Nanobody mutations against a DUF86 domain-containing protein

The target is a DUF86 domain-containing protein from Methanomicrobiales: MKTDKMFTLHIRDETLFLEENTKGLTFEKLDTDRVVQHFVQKSLEIIGEASKKLSDEQKAQCPAISWNSVSGMRDRLTHSYFDINWEIVWNVLQNDIQPLKKCILKIISANGWG

Starting nanobody, numbered sequentially along its chain: QVQLQESGGGLVQAGGSLRLSCAASGTIISRNRMGWYRQAPGKEREFVATIITARSTEYADSVKGRFTISRDNAKNTVYLQMNSLKPEDTAVYYCAVLLSVFGDPELGADYWGQGTQVTVSS

This is the structural model for those sequences.
Amino acid sequence: MKTDKMFTLHIRDETLFLEENTKGLTFEKLDTDRVVQHFVQKSLEIIGEASKKLSDEQKAQCPAISWNSVSGMRDRLTHSYFDINWEIVWNVLQNDIQPLKKCILKIISANGWG
Amino acid sequence: QVQLQESGGGLVQAGGSLRLSCAASGTIISRNRMGWYRQAPGKEREFVATIITARSTEYADSVKGRFTISRDNAKNTVYLQMNSLKPEDTAVYYCAVLLSVFGDPELGADYWGQGTQVTVSS
């Protein structure tokens, strides 16, 4: 089955991309710069979609992460259809990307997928 | 400094209702994941509810259908409406700020209020 490996690697790629490309980012720039907004939003969307398809077996390796929250990311990041809450996005970048990256690297190592 | 002040606790008969309020200062509640937790005598503090938006709320199984978390952004205040109260709901209730959006709320929060006592009698 295709596959927990594929979804895990997609999440890894997007968390690494976000980490690298948001170094030194300020909230002011996140709140105003459409280029930053678009790549951050796309990366988080991919993470959320891949997480929906990742099996409970792999998710259980990271009990500190609320995988329902990751999978439900659109509802957590929006007030309405076109109204992104950039303050919540900022909190995700500051507080959640690093723990998610650590989790994904742990899953990769445990399965020998590196 | 983040400060959270709960109010609205008290003594109520089983089957009754209470509304808890949490007034926040030093933070803006619409920008944070907010929560309610409770601690009964002799027990560990447990997760009750969280809110990010009206469409993104979470509840402990023991309170689903009976409790509702909400907020009033203009007043910078979070609420917990508690209906159909049971003696086992007796606890000190704490308002909280969770900085992690994806973290398991059962593992705790980052800022805490001082708590308000809720006592449900038979």

Every structure and binding effect described here is computed rather than measured.

The first round combines Glu58Trp in CDR2 with Ser100Lys in CDR3, and predicted affinity falls sharply. Ser100 hydrogen-bonds to target Asp96, whereas the longer lysine only grazes it, despite their opposite charges. Tryptophan finds little to touch, and nanobody Val101 leaves target Ile88. The starting design remains the parent.

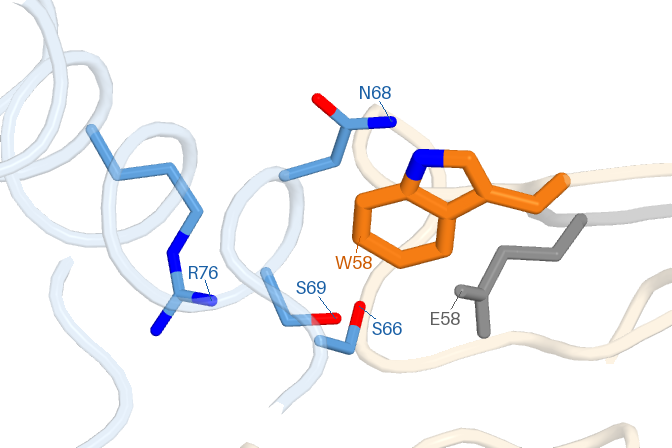
Glu58Trp near target Ser66, Ser69 and Arg76, with the old side chain gray, the new one orange and target residues blue. The close-ups each come from a single predicted structure, whose polar contacts are dashed; a bond that most other predictions lack is treated as absent in the text.

With Arg33Asn in CDR1 and Val101Ala in CDR3, the modelled interaction gets weaker. Position 33 makes only marginal contact either way. Alanine keeps the backbone hydrogen bond to target Asp96 but loses valine's packing against target Ile88 and Val92, a plausible cost that new CDR2 contacts do not offset.

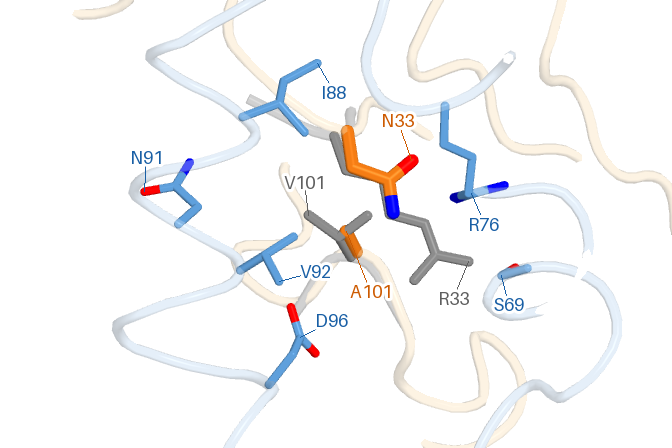
Val101Ala and Arg33Asn with target Arg76, Ile88, Val92 and Asp96.

Arg31Glu and Arg33Gln, both in CDR1, leave predicted affinity essentially unchanged. A salt bridge to target Glu87 gives way to a pairing of like charges, so that bridge appears dispensable, although a new bond from nanobody Ser56 to the target Asp75 backbone may compensate. The parent is retained.

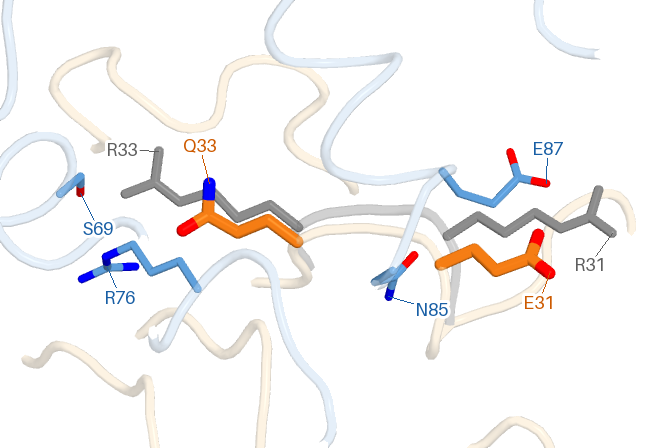
Arg31Glu and Arg33Gln with target Arg76 and Glu87.

Next come Asn32Gly and Ser100Asp, which make the modelled interaction much weaker. The variant cannot be placed reliably on the target. Aspartate would bring a negative charge close to target Asp96, and glycine may loosen CDR1, but neither explanation is tested alone.

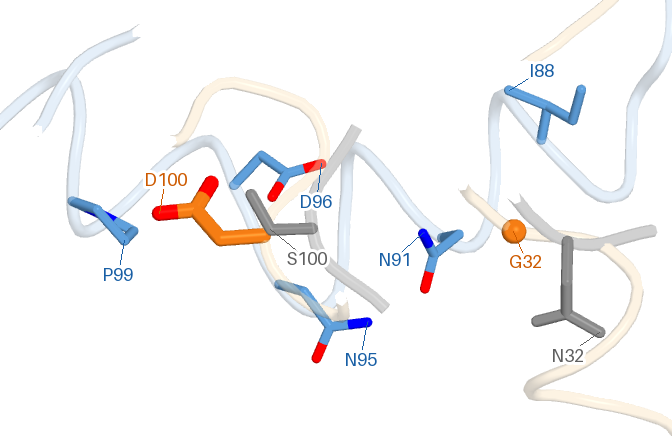
Ser100Asp and Asn32Gly with target Ile88, Asn91 and Asp96.

Predicted affinity is lower with Ser56Arg, Ser100Gly and Gly103Arg. Arg56 reaches the target backbone at Asp75 and Thr78, while Arg103 stays peripheral. Glycine bonds to target Asn91 through its backbone but has no hydroxyl to offer target Asp96. That loss, with those of nanobody Ser30 to target Asn85 and Val101 to target Ile88, may outweigh the gains.

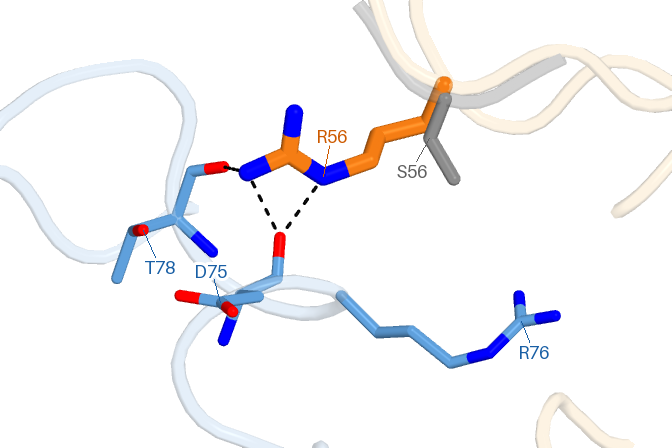
Ser56Arg with target Asp75, Arg76 and Thr78, the old binder laid onto the new pose.

Arg33Glu, Ser100Arg and Asp104Tyr together weaken the modelled interaction greatly. Glu33 and Arg100 form salt bridges with target Arg76 and Asp96, respectively. However, Tyr104 gives up the backbone hydrogen bond to target Ala64, and CDR1 loses its bonds to target Asn85 and Glu87. Matching charges seem a poor substitute for the original fit.

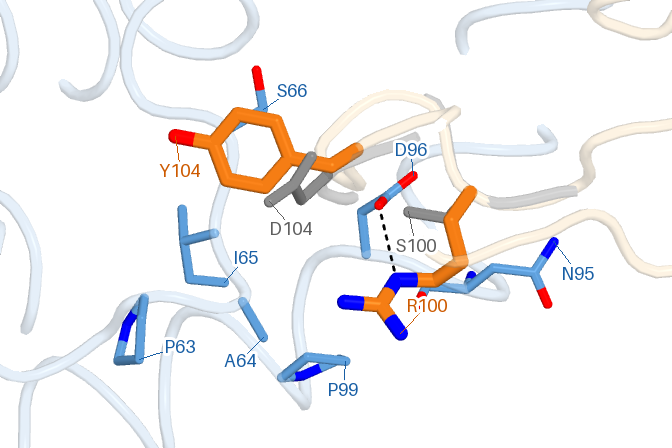
Asp104Tyr and Ser100Arg with target Ala64, Ser66 and Asp96.

The pair Val101Tyr and Gly103Asn lowers predicted affinity. Tyrosine retains valine's packing on target Ile88 and Val92 and adds Asn91, while position 103 remains marginal. Nanobody Ser30 loses its bond to target Asn85, but the contacts otherwise do little to explain the decline.

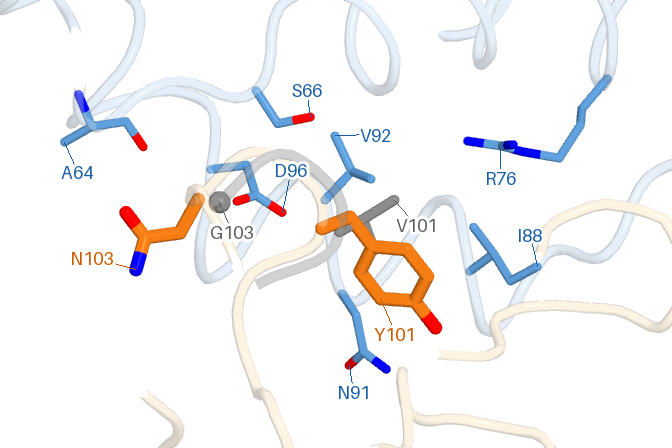
Val101Tyr and Gly103Asn with target Ile88, Asn91, Val92 and Asp96.

When Ser30Asp is combined with Glu58Tyr, predicted affinity is far lower. Neither new residue holds a stable contact, so the backbone bond from position 30 to target Asn85 disappears, as does Glu58's light touch on target Ser66 and Ser69.

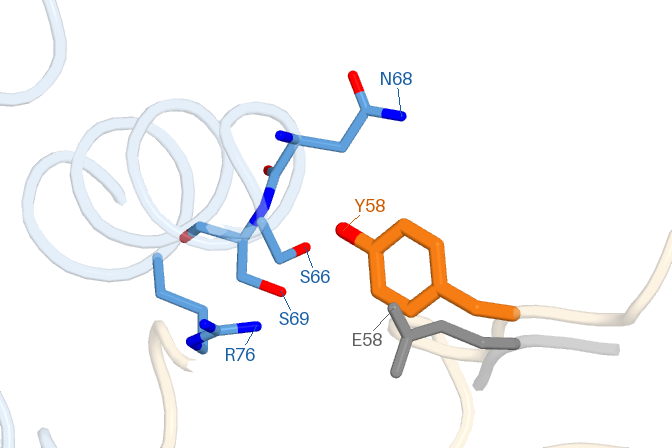
Glu58Tyr near target Ser66, Ser69 and Arg76.

Glu58Tyr returns alongside Gly103Asn, and the modelled interaction becomes much weaker. No dependable binding pose emerges. Every variant with an aromatic residue at 58 has fared very poorly, suggesting that this polar edge of the site suits glutamate better than a bulky ring.

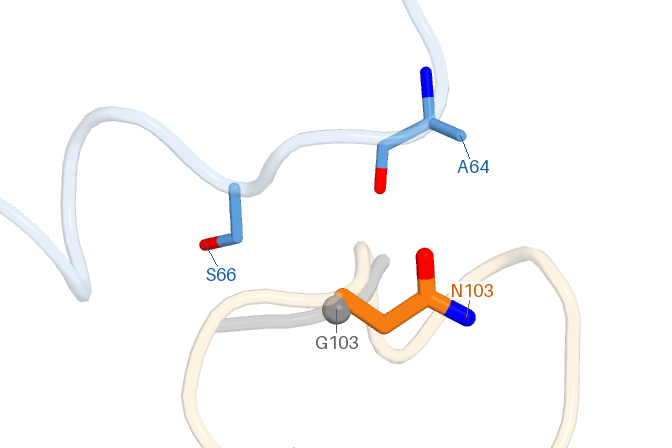
Gly103Asn beside target Ala64 and Ser66.

With Thr53Asn in CDR2 and Phe102Leu in CDR3, the modelled interaction gets stronger. Thr53 has no stable contact, but the asparagine amide hydrogen-bonds to the target backbone at Asp75 and Thr78, and nearby nanobody Arg55 gains contacts with both. Leucine keeps phenylalanine's backbone bonds and its packing on target Ser69, Val70, Met73 and Asp96, losing only Val92. Firmer CDR2 anchoring is a likely reason, though the mutations are not separated. This variant becomes the parent.

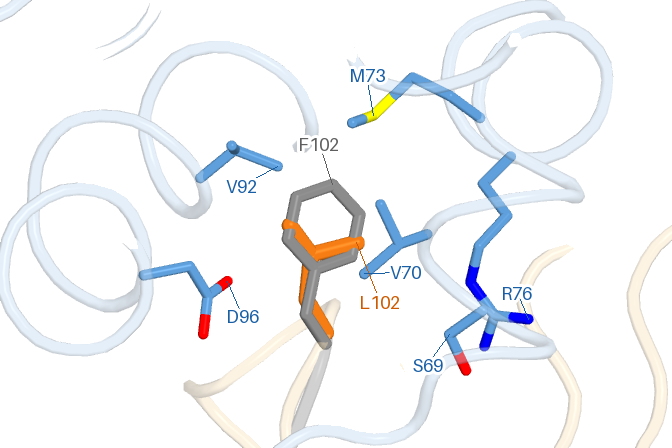
Phe102Leu among target Ser69, Val70, Met73, Val92 and Asp96.

Predicted affinity drops steeply with Arg55Trp and Leu102Asn. The pose is too uncertain to read new contacts from. Tryptophan cannot reproduce Arg55's salt bridge to target Asp75, and asparagine would put a polar amide against hydrophobic target Val70 and Met73. Either could be responsible, and the parent stands.

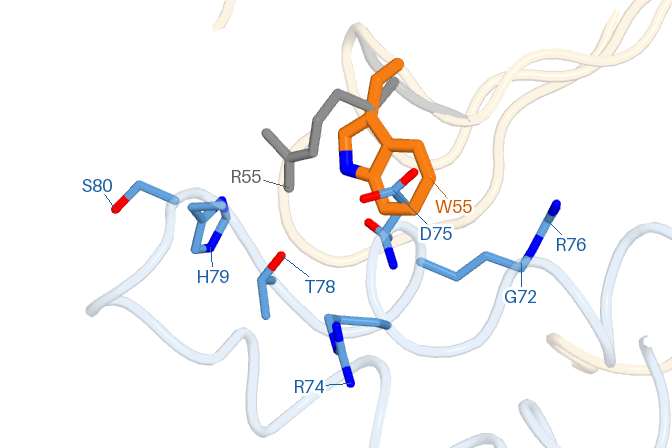
Arg55Trp near target Asp75 and Thr78, the variant laid onto the earlier design's pose.

Arg31Glu, Ile52Val and Ser56Gly raise predicted affinity. Glu31 again trades a salt bridge for like-charge proximity to target Glu87, and Gly56 surrenders the bonds that serine makes in this parent to the target backbone at Asp75 and Arg76. Val52 still packs on target Arg76 and Ile88, and nanobody Leu102 now reaches target Val92. Smaller CDR2 side chains may allow better seating, but the contacts give no clear explanation. All three mutations are carried forward.

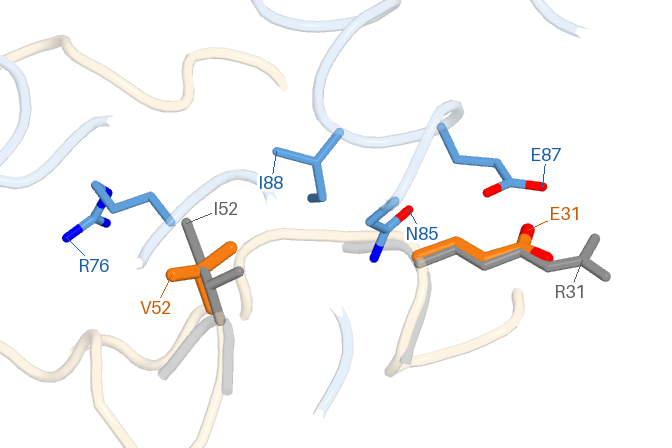
Arg31Glu and Ile52Val with target Arg76, Glu87 and Ile88.

For Gly103Lys with Asp104Asn, predicted affinity is higher. Lysine is as peripheral as glycine. Asn104 preserves the contacts with target Ala64 and adds a hydrogen bond to the target Pro63 backbone, consistent with an amide donating a bond where a carboxylate cannot. Nanobody Asn53 and Arg55 gain bonds to the target backbone, and Arg33 no longer sits close to the like-charged target Arg76, though Glu58 loses a salt bridge there and Leu102 leaves target Val92. The pair is adopted into the parent.

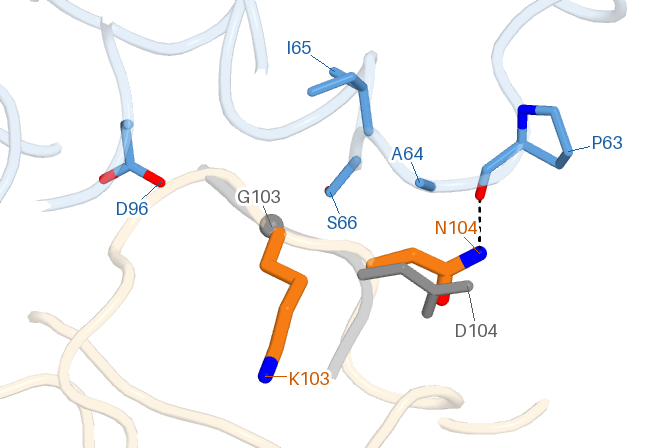
Asp104Asn and Gly103Lys with target Pro63, Ala64 and Ser66.

Introducing Asn32Ile, Gly56Asp and Asn104Glu leaves the modelled interaction far weaker. Position 32 stays marginal, and Glu104 loses the bond to target Pro63. Asp56 forms a salt bridge with target Arg76, but nanobody Asn53 loses its bond to that residue's backbone and Arg55 its packing on target Asp75.

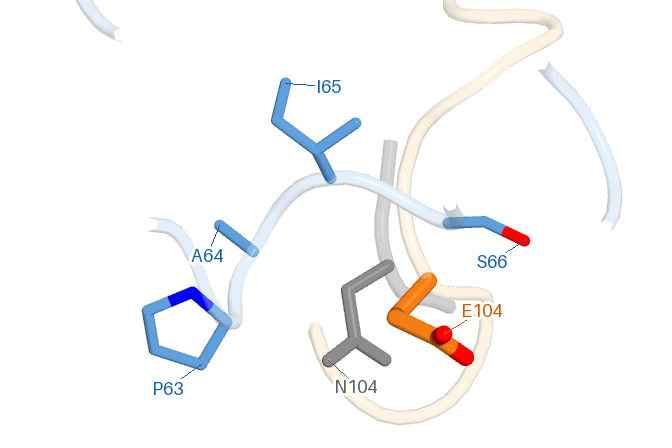
Asn104Glu beside target Pro63, Ala64 and Ser66.

A large fall in predicted affinity follows Glu31Ile and Ser100Gly. Isoleucine relieves the like-charge pairing with target Glu87 but keeps no stable contact. Glycine again exchanges the hydrogen bond to target Asp96 for a backbone bond to Asn91. Nanobody Ser30, Arg55 and Val101 also lose contacts, suggesting a shift across all three loops.

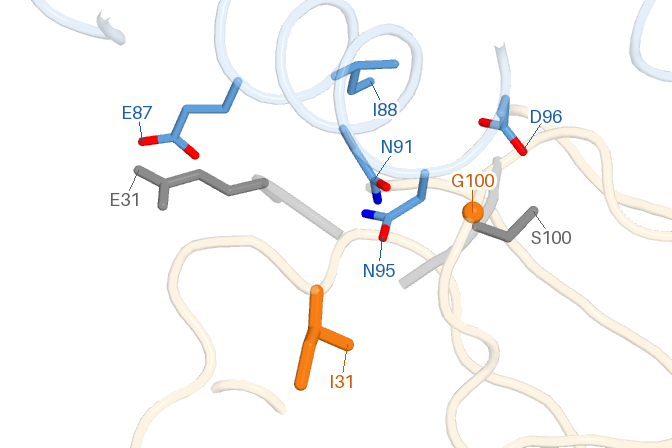
Ser100Gly and Glu31Ile with target Glu87, Asn91 and Asp96.

Gly56Asp with Glu58Asp gives a weaker modelled interaction. Both aspartates form salt bridges with target Arg76, but the shorter Asp58 lacks the hydrogen bonds that Glu58 makes in this parent to target Ser66 and Ser69. Nanobody Asn53 and Arg55 lose the same contacts as in the earlier Asp56 variant, so drawing in target Arg76 may disturb CDR2.

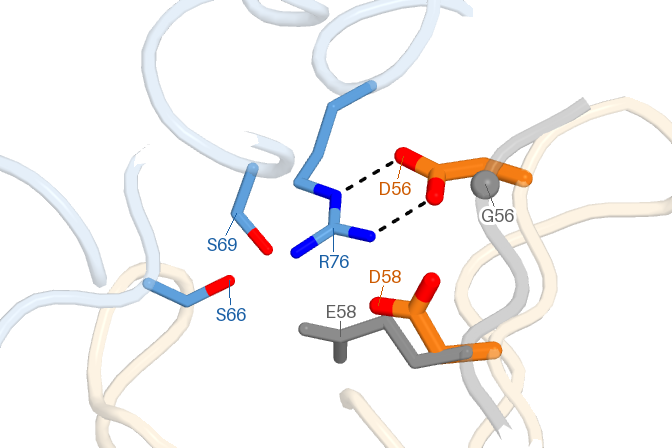
Glu58Asp and Gly56Asp with target Ser66, Ser69 and Arg76.

Under Arg55His and Ser100Lys, predicted affinity is much lower. Histidine rests against target Asp75 without arginine's salt bridge or its hydrogen bonds to Asp75 and Thr78. Lysine likewise touches target Asp96 without serine's hydrogen bond. Both replace directed polar bonds with simple packing, which probably accounts for the loss.

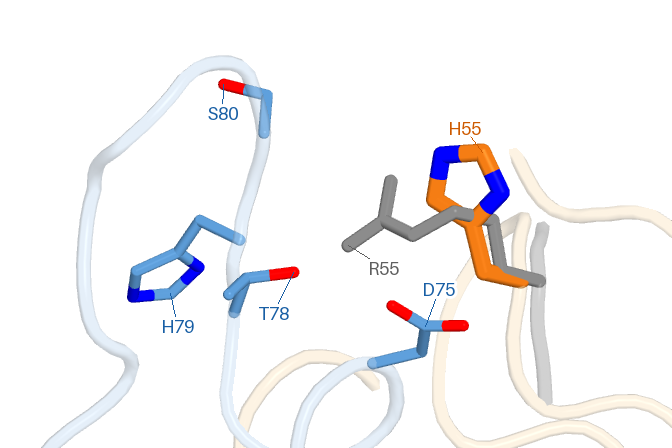
Arg55His near target Asp75, Thr78 and His79.

The best design carries Arg31Glu, Ile52Val, Thr53Asn, Ser56Gly, Phe102Leu, Gly103Lys and Asp104Asn. Its interface is modelled with confidence, and its predicted affinity is far higher than at the start.

Final nanobody: QVQLQESGGGLVQAGGSLRLSCAASGTIISENRMGWYRQAPGKEREFVATIVNARGTEYADSVKGRFTISRDNAKNTVYLQMNSLKPEDTAVYYCAVLLSVLKNPELGADYWGQGTQVTVSS

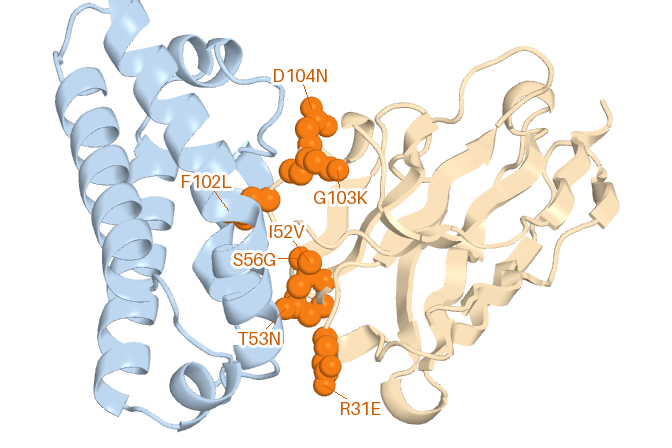
The whole final complex, with the target pale blue, the binder pale orange and side chains that differ from the start as orange spheres.

The predictions favor a CDR3 that combines hydrogen bonds with compact hydrophobic packing: serine at 100 for target Asp96, valine at 101 against target Ile88 and Val92, leucine at 102 against target Val70 and Met73, and asparagine at 104 beside target Pro63 and Ala64. In CDR2 they favor Asn53 and Arg55 bonding to target Asp75 and Thr78, small residues at 52 and 56, and Glu58 reaching target Ser66 and Ser69. CDR1 contributes backbone bonds to target Asn85 and Asn91, with no apparent need for a salt bridge to Glu87.

The predictions argue against replacing Ser100, placing rings at 55 or 58, making 102 polar, or adding charges merely to pair with target Arg76 or Asp96. Because every round changes more than one residue, these preferences are inferred from patterns across variants.